# A minibinder against the S1 motif domain of translation initiation factor 2 subunit alpha

The target is the S1 motif domain of translation initiation factor 2 subunit alpha from *Halobacterium salinarum*.

Target sequence: GELVVGKVDDIEDFGVFVDLEQYQDKRGLVHVSEVASGWIKNVRDHVNEDQTVVAKVLGVDESAQQIDLSLK

Starting binder: MSFEEKVEEIAERLRERLSDVKDVERRVLKDGRVVLVFELEEIKVPLFVKPNGEVDLEKLKKFFSDEDREIIREVIEEVLSQ

Predicted structure:
């Protein structure tokens, strides 16, 4: 649910890591399936490093110190 | 055997046991975390592995059957308990 603001830090073929203003001890991850509606050919076609994004929180993984996010 | 080498062993065993994946890769991220990356037909799925063996298999439900997730759990436990 909630919306958070962050900056794209690292782009992998499985997803996009996002530094979050509200959760400095955790990394946000947008899995490739959550980057946009429809099939994604290349993640880098949809986001850039250092880009500011607004993402919806899907869940918190305390064991990985990670927040699962969606850009859809 | 180091943690990273153990996770490579996990990747090797999973490549052999999971019939629905094209590959399983151990990857070390920029922040130092170790991840297993599963290559499926059109998508790659990460699973973060902590040194204590803790993983979140619930995140894999969207991509893997109950049977495959049990195989993943078993291999991780077997290798990391050694």
């Amino acid at each position: 649910g909630e919306l958070v603001v962050g900056k794209v830090d690292d782009i992998e073929d499985f997803g996009v890591f996002v530094d979050l203003e509200q959760y400095q001890d955790k990394r946000g991850l947008v899995h490739v399936s959550e980057v946009a509606s429809g099939w994604i050919k290349n993640v880098r076609d949809h986001v850039n490093e250092d880009q500011t994004v607004v993402a919806k929180v899907l869940g918190v993984d305390e064991s990985a110190q990670q927040i699962d996010l969606s850009l859809k | 055997m180091s943690f990273e080498e153990k996770v490579e062993e996990i990747a090797e065993r999973l490549r052999e046991r999971l019939s629905d994946v094209k590959d399983v890769e151990r990857r070390v991220l920029k922040d130092g975390r170790v991840v297993l990356v599963f290559e499926l037909e059109e998508i790659k799925v990460p699973l973060f592995v902590k040194p204590n063996g803790e993983v979140d298999l619930e995140k894999l439900k969207k991509f893997f059957s109950d049977e495959d997730r049990e195989i993943i759990r078993e291999v991780i436990e077997e290798v990391l308990s050694q």

All structures and outcomes here are computed predictions, not measurements, and real binding may differ.

## Binder positions facing target H31 and E34

The first variant, F63W, improves predicted binding and becomes the working design. This binder loop residue rests against target H31 both as phenylalanine and as tryptophan. Since the partner is the same, the likely explanation is that the larger indole covers the histidine more fully.

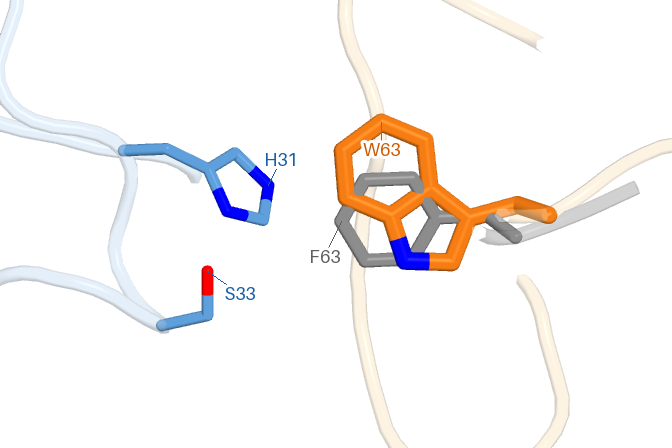
Binder edit F63W near target H31 and S33, with the old side chain in gray, the new one in orange and target residues in blue. Each close-up shows one of several predicted models, with close polar atoms joined by dashes; the description keeps to bonds found in a majority of the models.

K62R, next door in the loop, leaves predicted binding essentially unchanged. The lysine only grazes target E34, whereas the arginine forms a salt bridge with it. An ion pair often gives back little more than it costs to strip water from its charges, which may be the case here. The binder keeps K62.

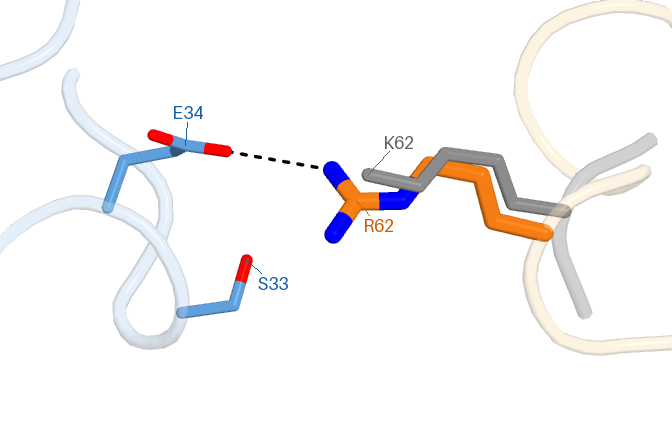
Binder edit K62R beside target S33 and E34.

With W63T, the design ranks lower. Threonine is short and loses the tryptophan's hold on target H31. Taken with the phenylalanine result, this suggests that the position rewards a broad side chain able to reach the histidine, and W63 stays.

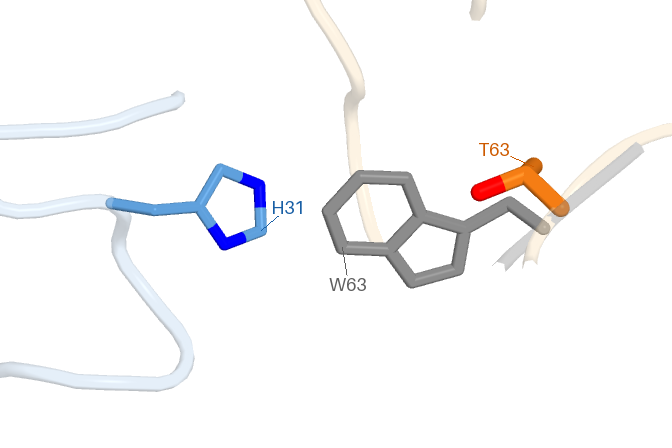
Binder edit W63T with target H31.

## The loop opposite target D61, and the second strand

D56N ranks higher and joins F63W in the working design. The binder's aspartate puts a negative charge close to target D61. Asparagine has nearly the same shape but is neutral, and its amide donates a hydrogen bond to D61 while lying against it. The gain plausibly comes from turning a repulsion into an attraction without adding bulk.

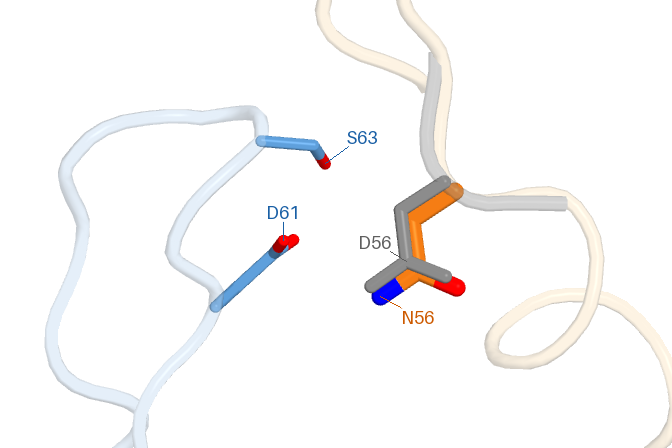
Binder edit D56N near target D61 and S63.

L36I makes no appreciable difference to the ranking and is not kept. Neither leucine nor isoleucine at this position in the binder's second strand makes lasting contact with the target, so the swap has little at the interface to act on.

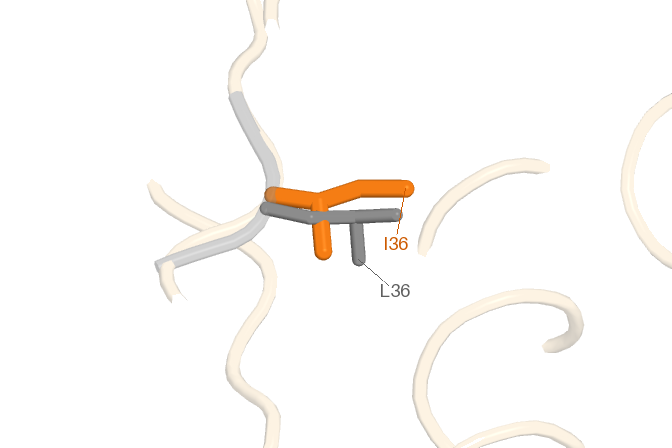
Binder edit L36I, with no target residue near enough to be drawn.

## Around target E12, D61 and V32

Predicted binding is reduced by R27L, in the binder's first strand. Binder R27 forms salt bridges with target E12 and D13 and lies against F14. Leucine cannot pair with either acid and only brushes E12 and F14, so it seems to offer little hydrophobic contact in return. The arginine stays.

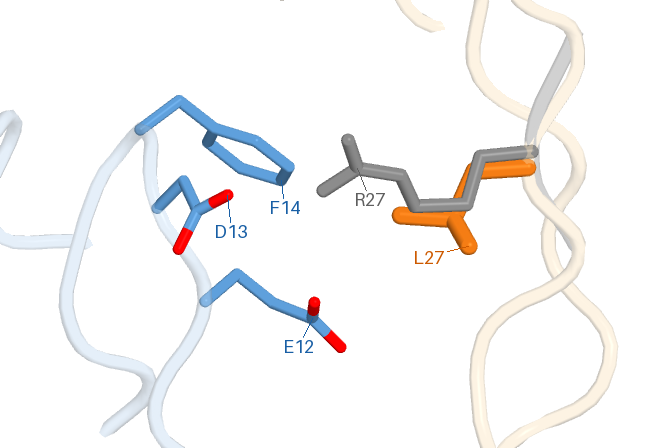
Binder edit R27L opposite target E12, D13 and F14.

N56Y ranks below the working design. Tyrosine still leans on target D61, but the asparagine's hydrogen bond is gone. Both residues are neutral, so lacking a negative charge is apparently only part of what suits this site. A compact, well-placed donor fits the results best, and N56 is retained.

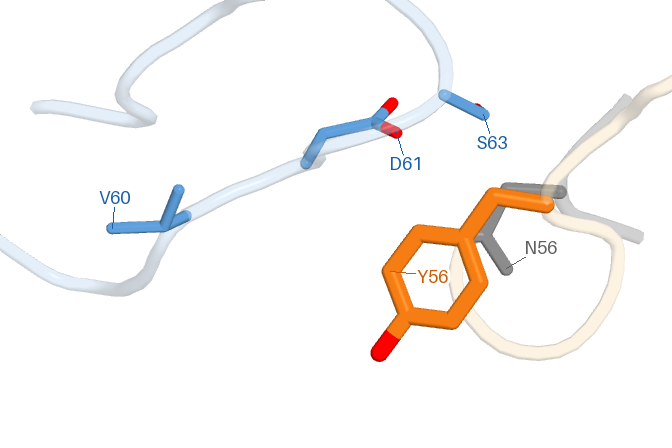
Binder edit N56Y with target V60, D61 and S63.

I43G reduces predicted binding and is set aside. From its loop, binder I43 nestles against target H31 and V32, and glycine has no side chain to do so. Binder W63 also loses its contact with H31. The isoleucine may therefore help seat this whole part of the interface, though glycine's flexibility could contribute too.

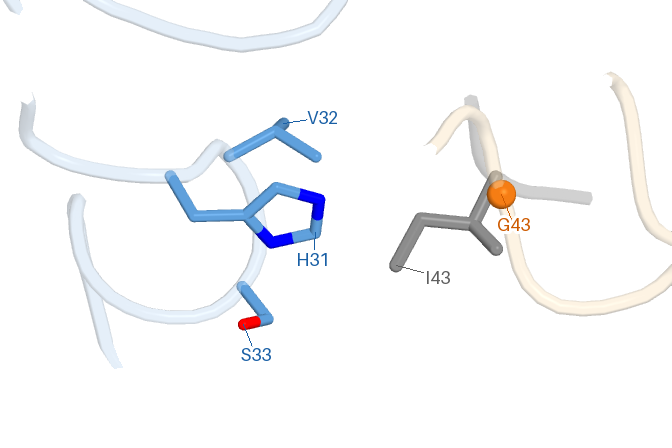
Binder edit I43G beside target H31, V32 and S33.

The R27V variant ranks lower. Valine makes no persistent contact with the target, giving up both the salt bridges to E12 and D13 and the contact with F14. With leucine and valine each falling short, this acidic patch appears to call for the reach and positive charge of arginine, which remains in place.

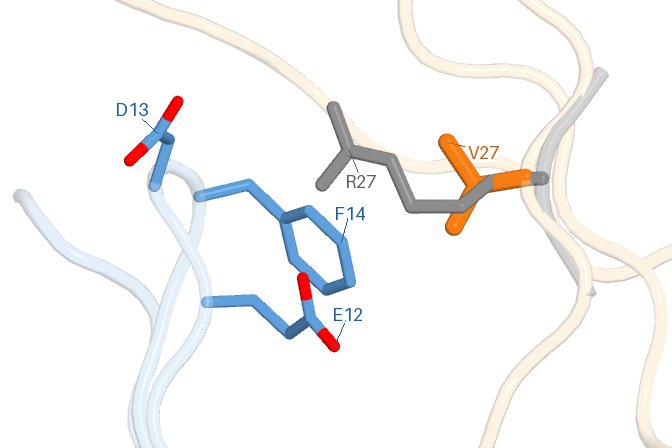
Binder edit R27V opposite target E12, D13 and F14.

## The turn between the binder's first and second strands

For K30R, predicted binding is about the same. The binder's lysine already hydrogen-bonds to the backbone of target D9 and sits against D10. Arginine preserves both interactions and adds salt bridges to target D10 and E49, while binder R33 stops resting on target R27. That loss may offset the new ion pairs, or they may simply be worth little. K30 is carried forward.

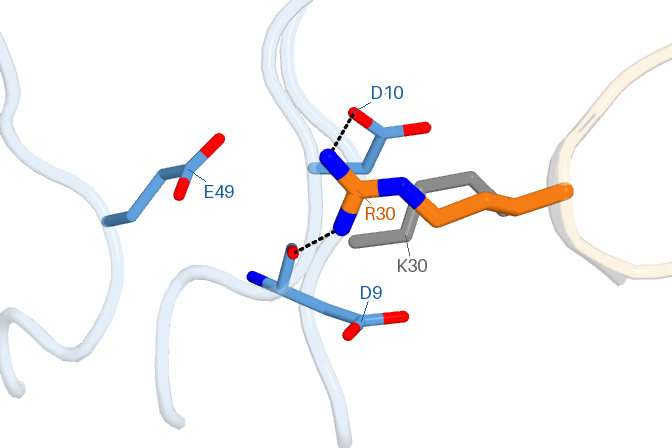
Binder edit K30R near target D9, D10 and E49.

R33L, in the second strand, ranks level with the working design and is not adopted. Binder R33 has mixed interactions: it hydrogen-bonds to target Q66 and the backbone of A64, but it also lies against target R27, which has the same charge. Leucine merely skims that arginine and makes neither hydrogen bond, and binder F48 loses touch with target A64. Relief from repulsion and loss of contact may roughly cancel.

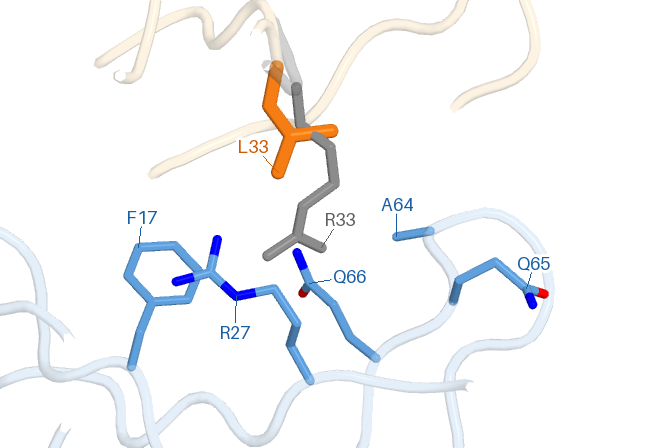
Binder edit R33L among target F17, R27, A64, Q65 and Q66.

L29Y sharply reduces predicted binding. Binder L29, in the first strand, sits against the aromatic rings of target F14 and F17. Tyrosine keeps F17 but leaves F14, instead touching and hydrogen-bonding to target E12. Nearby, binder K30 no longer rests on target D10, and binder R33 loses its hydrogen bond to target Q66. The larger, more polar side chain probably fits this hydrophobic spot poorly and unsettles its neighbors, which a new hydrogen bond does not make up for. L29 stays.

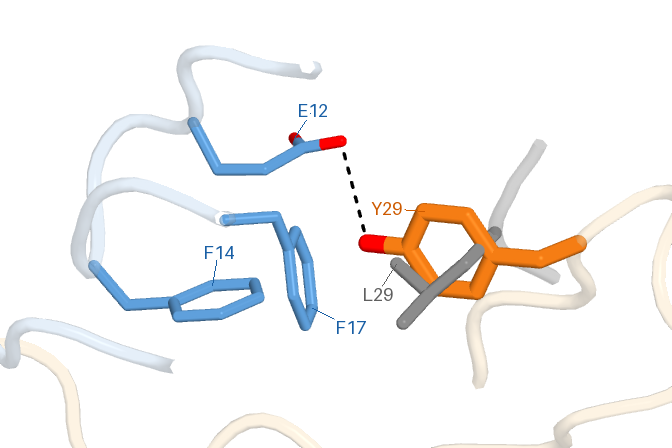
Binder edit L29Y with target E12, F14 and F17.

## Beside target E34

K62R, now made with N56 present, again leaves the ranking essentially unchanged and is not kept. This time the arginine makes only glancing contact with target S33 and E34, much as the lysine does with E34. The earlier salt bridge does not recur, which suggests that it is a marginal interaction.

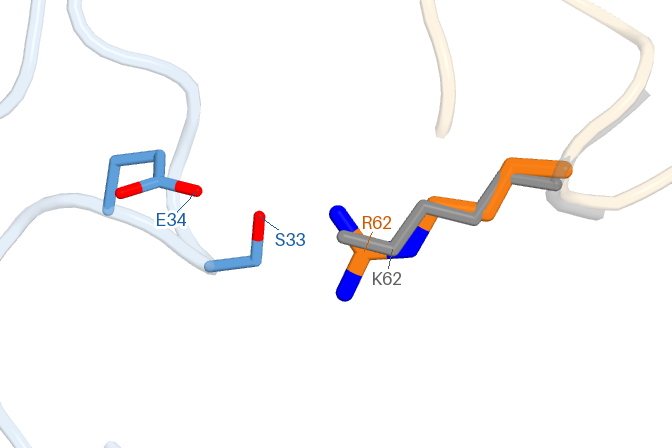
Binder edit K62R near target S33 and E34.

## Near target A64, and an outlying loop

R33W improves predicted binding and enters the working design. Tryptophan settles against target A64 and removes the positive charge next to target R27. The arginine's hydrogen bonds are lost, and binder K50 no longer lies snugly against target S63. Leucine also removes the charge but brings no gain, so the benefit probably depends on the indole supplying a useful nonpolar contact as well.

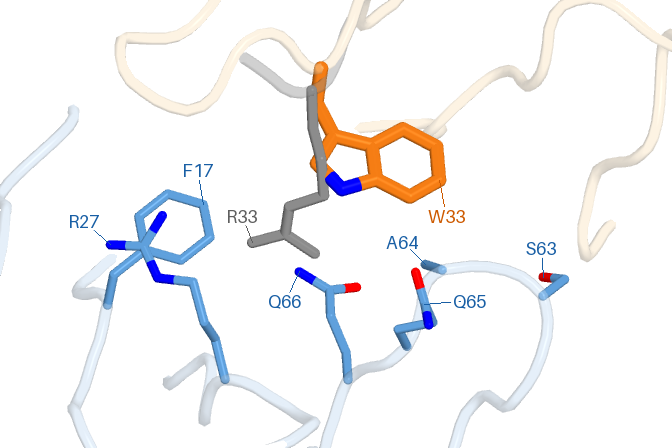
Binder edit R33W among target F17, R27, S63, A64, Q65 and Q66.

The ranking holds steady with D20G. This binder loop position has no sustained contact with the target as either aspartate or glycine, in keeping with the neutral result. The working design retains D20.

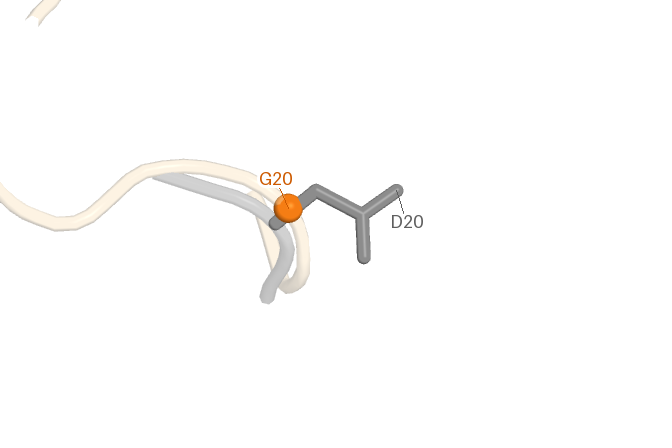
Binder edit D20G, with no target residue close enough to show.

W33I ranks lower, so the tryptophan stays. Isoleucine gives up the contact with target A64 and only grazes target R27. Other contacts shift: binder K30 gains a salt bridge to target D9, binder P46 meets target H31 and binder K50 returns against target S63, but binder L29 comes away from target F14. The contacts alone do not say which change matters most, although the L29Y variant also loses F14. Neither aliphatic residue tried at position 33 reproduces the tryptophan's contact with A64.

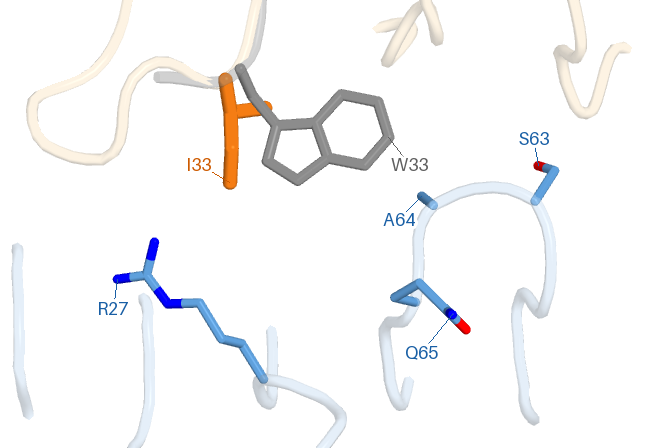
Binder edit W33I near target R27, S63, A64 and Q65.

## The whole interface

The best design carries R33W/D56N/F63W. It ranks far higher than the starting binder, and its interface is predicted with confidence.

Final binder: MSFEEKVEEIAERLRERLSDVKDVERRVLKDGWVVLVFELEEIKVPLFVKPNGEVNLEKLKKWFSDEDREIIREVIEEVLSQ

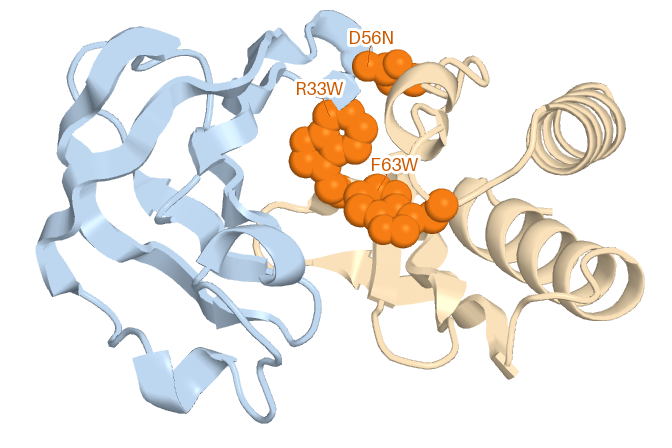
The final complex, with the target in pale blue, the binder in pale orange and the side chains changed by R33W/D56N/F63W as orange spheres.

## What this target wants from a binder

The predictions favor a well-fitted hydrophobic center over target F14 and F17. Binder L29 touches both rings, and leucine is strongly preferred to tyrosine there. Binder V37 and P46 also cover F14, while binder F48 meets target F17, L29, A64 and Q66, though no variant tests these positions. Around this center, the models prefer substantial nonpolar side chains: isoleucine at binder position 43 and tryptophan at 63 against target H31, and tryptophan at 33 against target A64.

Among the polar contacts, the predictions favor a long, positive side chain at binder position 27 for target E12 and D13, and a small neutral hydrogen-bond donor at 56 for target D61. The final model also has untested salt bridges from binder D31 to target R27, binder K44 to target D13, and binder K59 to target D61 and D68.

They argue against an acid or a bulky ring at binder position 56, aliphatic replacements at 27, tyrosine at 29, and trimming I43 or either tryptophan to the smaller residues tried. Swapping lysine for arginine at 30 or 62 brings no predicted gain, even when new salt bridges appear.